User: The target is acetone carboxylase from Microbacteriaceae, possibly a single domain of it.

Target sequence: MTNAKCSRAGCALDAAWLISWRNPKVHAPDRVKSWAACDEHRSYLVDYLSARDFYLKDEKFDPKHT

Starting minibinder: MKITLEESDNYVLLRFEVGGKSFAIFKEKNGPIRLYDLSTKRRVSAKTIKKAGLSSKELLELLIGAVTEFGFNEEREREARRIANQ

Expert: All the structures and binding effects discussed here are predicted, not measured.

User: What do the binder mutations Leu5→Pro, Glu7→Arg and Glu74→Gln do?

Expert: In the binder's first strand, Leu5 grazes target Val26 and His27, and Glu7 forms salt bridges with target Arg31 and Lys33. Glu74, in the third helix, pairs with target Arg8. The predicted effect is negative, and no reliable binding pose emerges. Arginine probably repels the basic partners of Glu7, and proline may distort the strand.

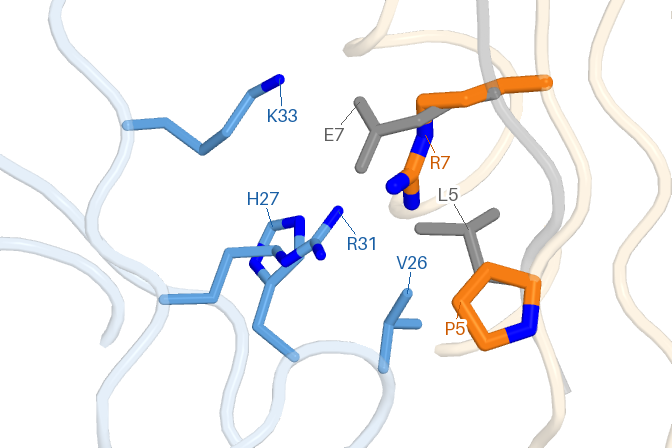
Binder Glu7→Arg and Leu5→Pro near target Val26, His27, Arg31 and Lys33, with old side chains gray, new ones orange and target residues blue. Only one of the repeated predictions is pictured each time, with dashes for its possible hydrogen bonds; some don't hold up in repeat predictions, and the text doesn't count them.

User: What about Glu7→Asp, Phe72→Pro and Glu77→Arg?

Expert: Besides the Glu7 bridges, this alters a loop where Phe72 makes backbone hydrogen bonds with target Ser7 and Ala9 and rests against Arg8, Trp35, Tyr44, Leu45 and Tyr48. Glu77, in the third helix, bonds to target Tyr48 and Arg52. The effect is predicted to be negative, with the binder's placement uncertain. Proline lacks a backbone NH, which could break the loop's pairing, and Arg77 may repel target Arg52.

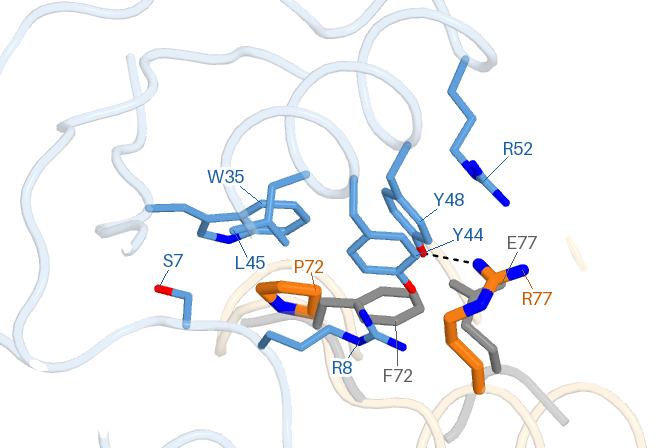
Binder Phe72→Pro and Glu77→Arg beside target Ser7, Trp35, Tyr48 and Arg52.

User: And Ile3→Val, Ile64→Leu and Glu77→Met?

Expert: Loop residue Ile3 leans on target Lys25 and Val26, while Ile64, in the second helix, skims target Tyr48, Arg52 and Phe54. Glu77 holds Tyr48 and Arg52. The predicted effect is roughly neutral, so the starting design remains the baseline. Val3 keeps only target Val26, Leu64 brushes Tyr48, and Met77 lies against Tyr48 without polar bonds. Binder Thr68 loses Tyr48, but binder Arg81 also escapes the like charge of target Arg52, so losses and relief may cancel.

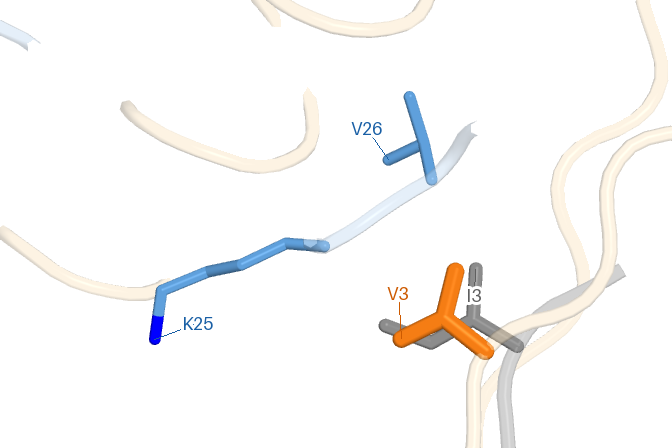
Binder Ile3→Val next to target Lys25 and Val26.

User: How does the mutant with Leu5→Met, Thr68→Met and Phe72→His fare?

Expert: Thr68, in the second helix, contacts target Trp21, Trp35 and Tyr48, with a backbone hydrogen bond to Trp35. Leu5 hardly reaches the target, and Phe72 anchors the loop. The predicted effect is positive, making this the baseline. Met5 settles against target Val26, and Met68 adds target Phe54. His72 keeps the backbone bonds and target Trp35, Leu45 and Tyr48, though binder Glu77 loses its salt bridge. Long, flexible methionine plausibly fills the aromatic patch better, but no single mutation can take the credit.

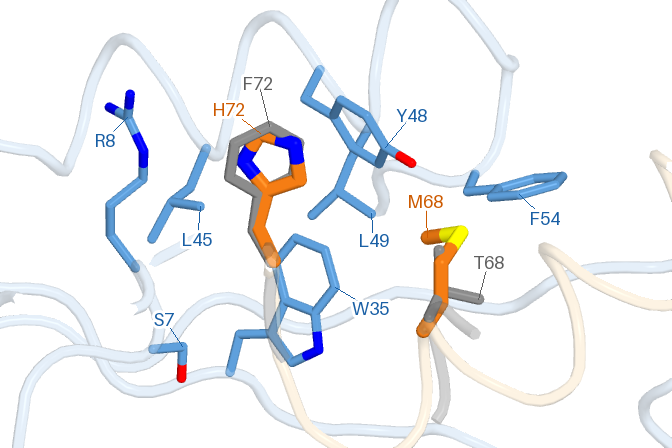
Binder Phe72→His and Thr68→Met among target Trp35, Leu45, Tyr48 and Phe54.

User: What happens with Glu7→Asp, Met68→Tyr and His72→Gln?

Expert: Glu7 bridges to the target's basic pair, Arg31 and Lys33, while Met68 and His72 share target Trp35 and Tyr48. A strongly negative effect is predicted, without a dependable pose. Aspartate may be too short, tyrosine too bulky and rigid, and glutamine a poor substitute for a flat ring.

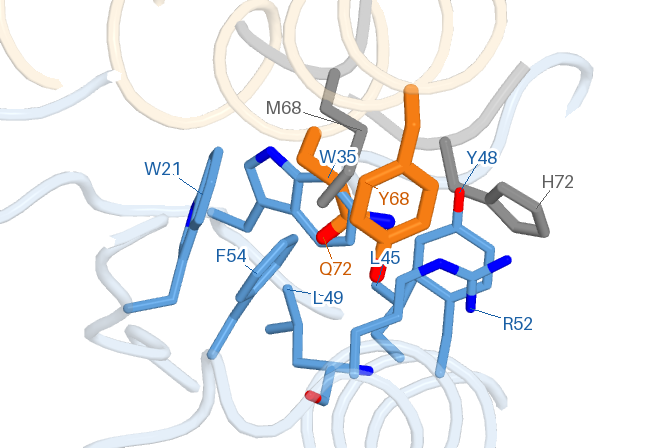
Binder His72→Gln and Met68→Tyr, overlaid on the earlier pose, near target Trp21, Trp35, Tyr48 and Phe54.

User: What of Ile3→Asn, Gly71→Trp and Glu77→Leu?

Expert: Ile3 covers target Lys25 and Val26, loop residue Gly71 just reaches target Ser7 and Trp35, and Glu77 hydrogen-bonds to target Tyr48. Here the predicted effect is strongly negative, and the complex is poorly defined. Tryptophan may crowd the loop or prevent a bend that glycine allows, while asparagine suits a hydrophobic contact poorly.

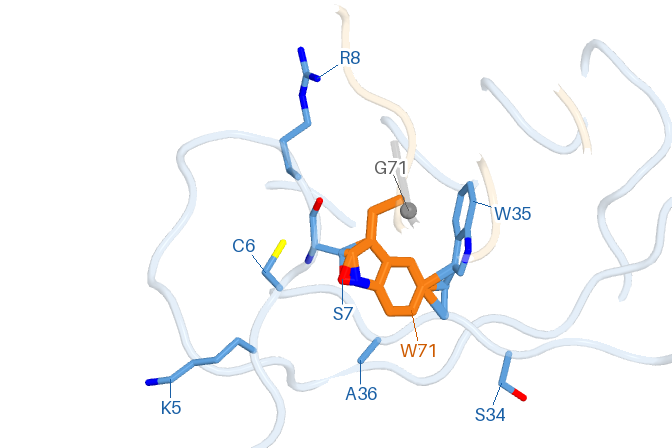
Binder Gly71→Trp beside target Cys6, Ser7, Ser34 and Trp35.

User: And Glu7→Pro, Ile64→Ala and Glu69→Leu?

Expert: Glu69, in the second helix, hydrogen-bonds to target His27 and joins Glu7 in pairing with target Lys33. Ile64 only brushes target Tyr48. The prediction is strongly negative, with no trustworthy pose. Removing both acidic partners of Lys33 is a likely cause, as is proline within a strand.

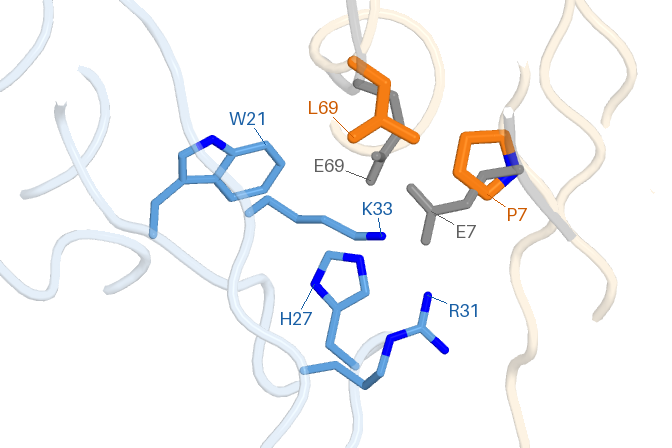
Binder Glu69→Leu and Glu7→Pro facing target Trp21, His27, Arg31 and Lys33.

User: How about Leu62→Val, Glu69→Asp and Glu74→Ile?

Expert: Leu62, in the second helix, grazes target Val26. Glu69 holds target His27 and Lys33, and Glu74 pairs with target Arg8. The predicted effect is negative. No new contacts can be trusted, but aspartate may keep the charge without the necessary reach, and isoleucine cannot form a salt bridge.

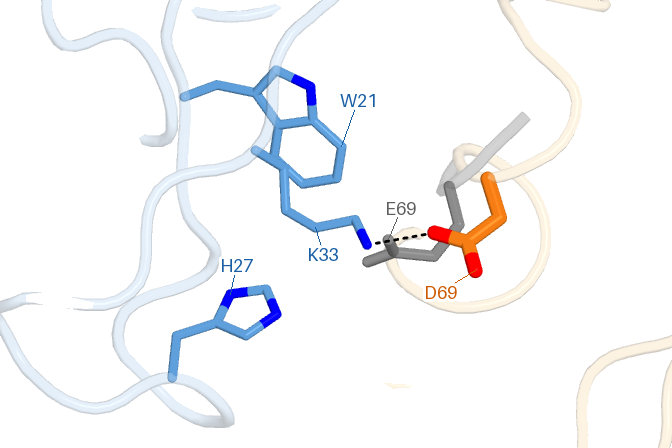
Binder Glu69→Asp near target Trp21, His27 and Lys33.

User: What follows from Glu7→Ser, Ile64→Tyr and Gly65→Ser?

Expert: Glu7 has its salt bridges, while helix neighbors Ile64 and Gly65 lightly touch target Tyr48 and Asn23, respectively. The effect comes out negative in the prediction. Ser7 hydrogen-bonds to target Arg31, Ser65 to Asn23, and Tyr64 skims Arg52. Binder Leu14 loses target Val26, and binder Arg81 is no longer near Arg52. The new hydrogen bonds apparently do not repay the lost charge pairing and packing.

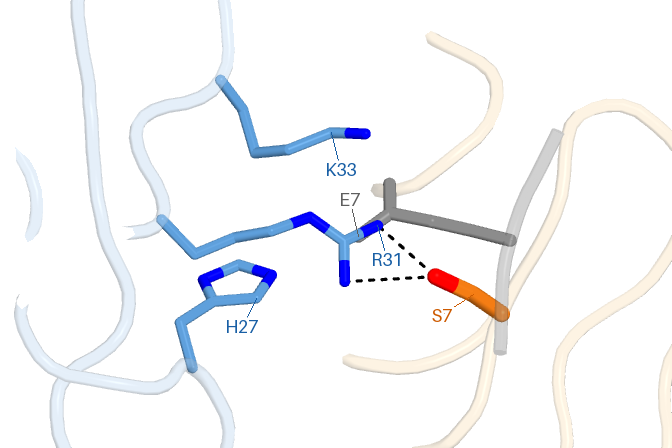
Binder Glu7→Ser with target His27, Arg31 and Lys33.

User: What do Gly71→Phe, His72→Asn and Asn73→Val do?

Expert: All lie in one loop, with Gly71 near target Ser7 and Trp35, His72 bonded to Ser7 and Ala9, and Asn73 against Ala9. Their predicted effect is strongly negative, and the binder finds no convincing position. Replacing glycine and adding a branched valine might reshape the backbone, while asparagine offers the target's aromatics less surface.

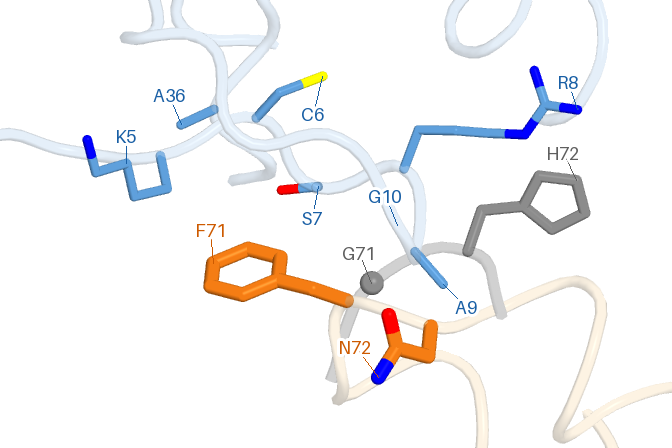
Binder His72→Asn and Gly71→Phe, overlaid on the earlier pose, along target Ser7, Arg8 and Ala9.

User: And Met5→His, Met68→Ile and His72→Gly?

Expert: Met5 rests on target Val26, Met68 spans the target's aromatic patch, and His72 meets target Trp35, Leu45 and Tyr48. This mutant's predicted effect is strongly negative, with no clear pose. Glycine removes the ring and probably loosens the loop, and isoleucine lacks methionine's reach.

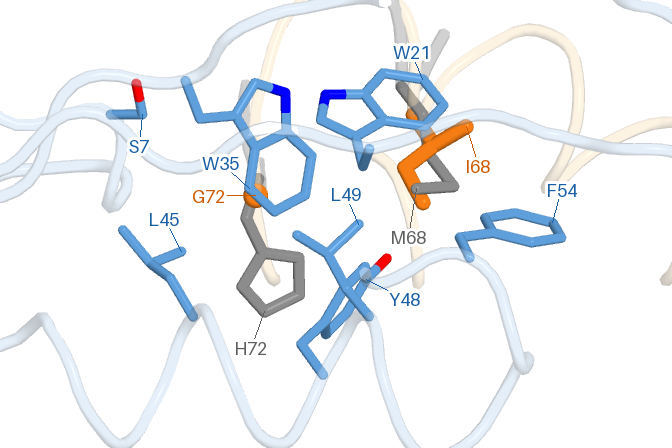
Binder Met68→Ile and His72→Gly among target Trp21, Trp35, Tyr48 and Phe54.

User: What about Glu69→Pro, Glu74→Leu and Glu77→Pro?

Expert: Glu69 engages target His27 and Lys33, Glu74 target Arg8, and Glu77 target Tyr48. The effect is predicted to be strongly negative, leaving the interface unresolved. These polar side chains all disappear, and prolines in two helices may damage the fold itself.

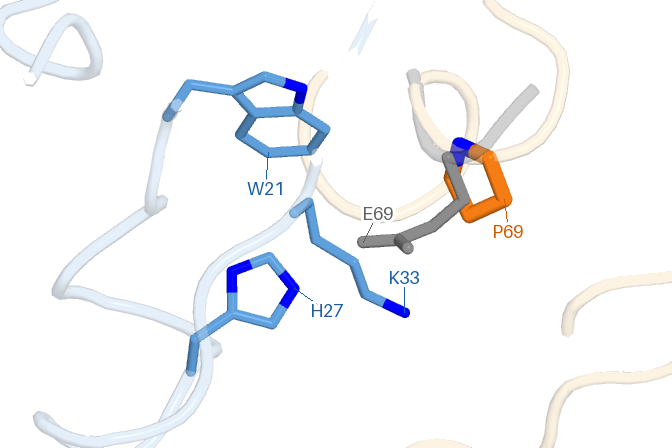
Binder Glu69→Pro beside target Trp21, His27 and Lys33.

User: How do Ile3→Val, Tyr11→Trp and Glu74→Pro fare?

Expert: Ile3 touches target Lys25 and Val26, Tyr11 in the second strand has no lasting target contact, and Glu74 bridges to target Arg8. The predicted effect is strongly positive, and this mutant becomes the baseline. Val3 keeps Val26, Trp11 still has no steady partner, Pro74 lies against Arg8, and binder Met5 gains target His27. These contacts do not readily explain so large a gain. Proline may stiffen the start of the third helix, or tryptophan may stabilize the fold, but neither is tested alone.

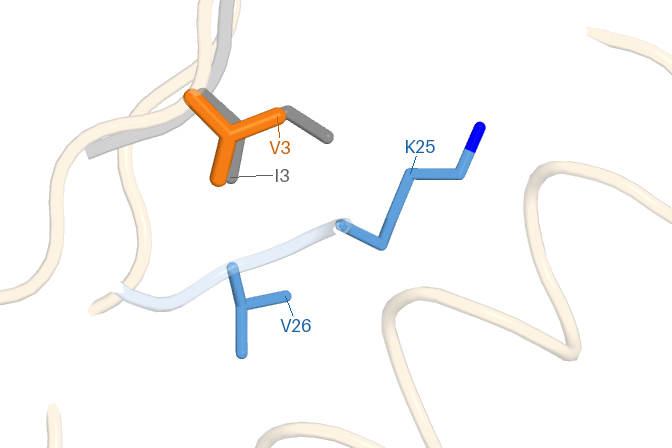
Binder Ile3→Val alongside target Lys25 and Val26.

User: What happens with Val3→Ala and Glu77→Arg?

Expert: Val3 contacts target Val26, and Glu77 both touches and hydrogen-bonds to target Tyr48. A strongly negative effect is predicted, and no pose is credible. Alanine may be too small to cover Val26, and arginine would bring positive charge toward target Arg52.

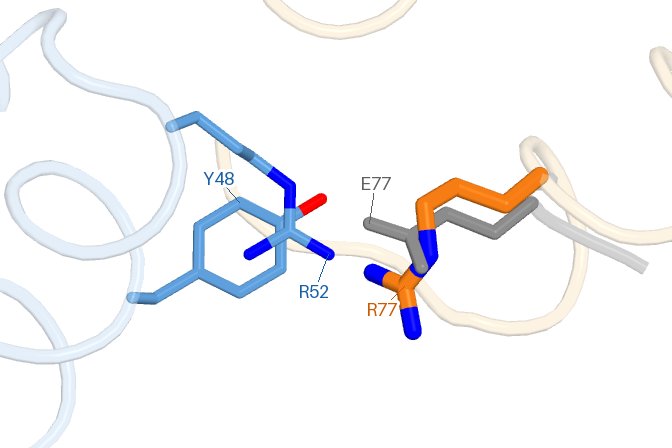
Binder Glu77→Arg near target Tyr48 and Arg52.

User: And Val44→Ile with Gly65→Ala?

Expert: Val44 sits in a loop without a steady target contact, and Gly65 grazes target Asn23 and Val26. The predicted effect is positive, so both mutations join the baseline. Ala65 now presses against Val26, while Ile44 gains no partner. Alanine's methyl group plausibly fills a small gap and steadies the helix, though Ile44 could contribute indirectly.

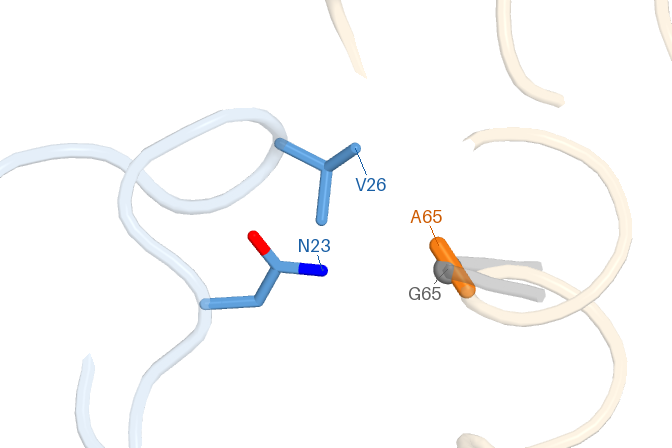
Binder Gly65→Ala next to target Asn23 and Val26.

User: What of Met5→Leu, Met68→Thr and His72→Phe?

Expert: These restore the starting residues. Met5 currently touches target Val26 and His27, Met68 fills the aromatic patch, and His72 has a hydrogen bond to target Tyr44 alongside its other contacts. The predicted effect is strongly negative. Leu5 loses His27, Thr68 loses target Trp21 and Phe54, and Phe72 keeps the packing and backbone bonds but cannot hydrogen-bond to Tyr44. Binder Glu77 regains its bridge to target Arg52, apparently too little to compensate. This supports the methionines and histidine as a group.

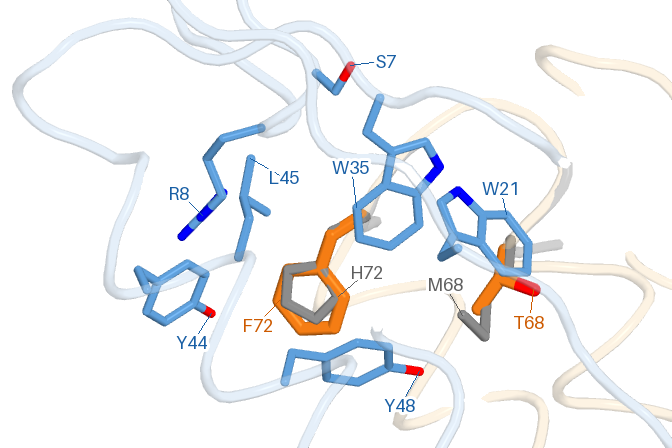
Binder His72→Phe and Met68→Thr among target Trp21, Trp35, Tyr44 and Tyr48.

User: How about Glu7→Leu, Leu62→Met and Asn73→Arg?

Expert: Glu7 pairs with target Arg31 and Lys33, Leu62 skims target Val26, and Asn73 rests on target Ala9. The prediction is strongly negative, with no reliable placement. Leucine cannot balance the basic pair, and Arg73 may be repelled by target Arg8.

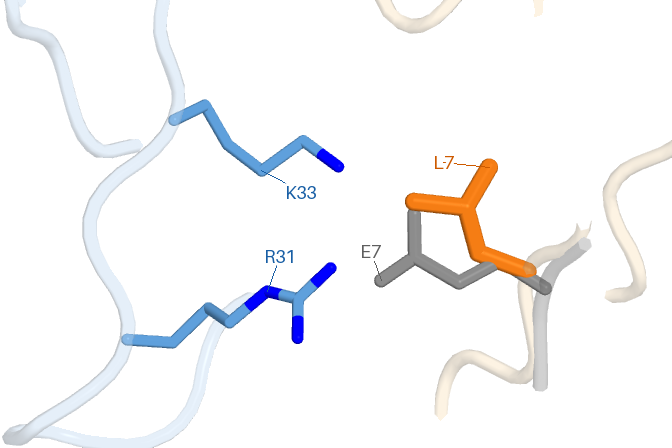
Binder Glu7→Leu, overlaid on the earlier pose, facing target Arg31 and Lys33.

User: Which design is best overall?

Expert: It carries Ile3→Val, Leu5→Met, Tyr11→Trp, Val44→Ile, Gly65→Ala, Thr68→Met, Phe72→His and Glu74→Pro. Relative to the start, the predicted effect is strongly positive, and the interface is modelled with confidence.

Final sequence: MKVTMEESDNWVLLRFEVGGKSFAIFKEKNGPIRLYDLSTKRRISAKTIKKAGLSSKELLELLIAAVMEFGHNPEREREARRIANQ

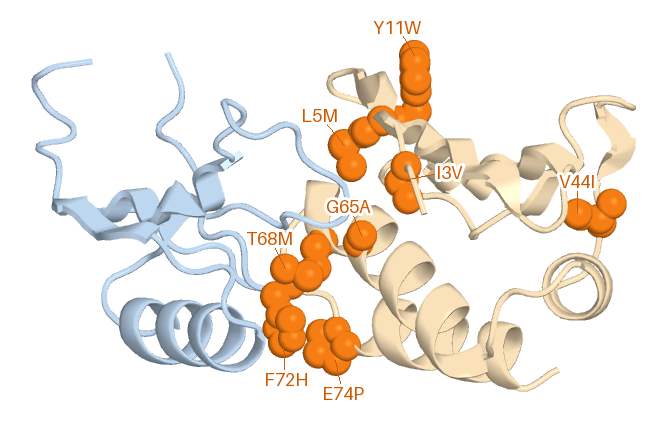
The whole final complex, with the target pale blue, the binder pale orange and side chains that differ from the start as orange spheres.

User: What does this target want from a binder?

Expert: The predictions favor a flexible hydrophobic side chain, binder Met68, against target Trp21, Trp35, Tyr48 and Phe54. Beside it they favor a polar ring, His72, which hydrogen-bonds to target Tyr44 while its backbone pairs with Ser7 and Ala9. Target Val26 suits a nonpolar cover of binder Val3, Met5, Leu14 and Ala65.

Around this core, they favor glutamates: binder Glu7 for target Arg31 and Lys33, Glu69 for His27 and Lys33, Glu61 for Lys25, and Glu77 for Tyr48. Target Arg8 can do without its salt bridge when binder Pro74 lies against it.

Because mutations always come in groups, the warnings are inferences. The predictions disfavor mutants that shorten or remove binder Glu7 or Glu69, put arginine at 77, add bulk at Gly71, lose the ring at 72, or place proline within the first strand or inside a helix rather than at its start.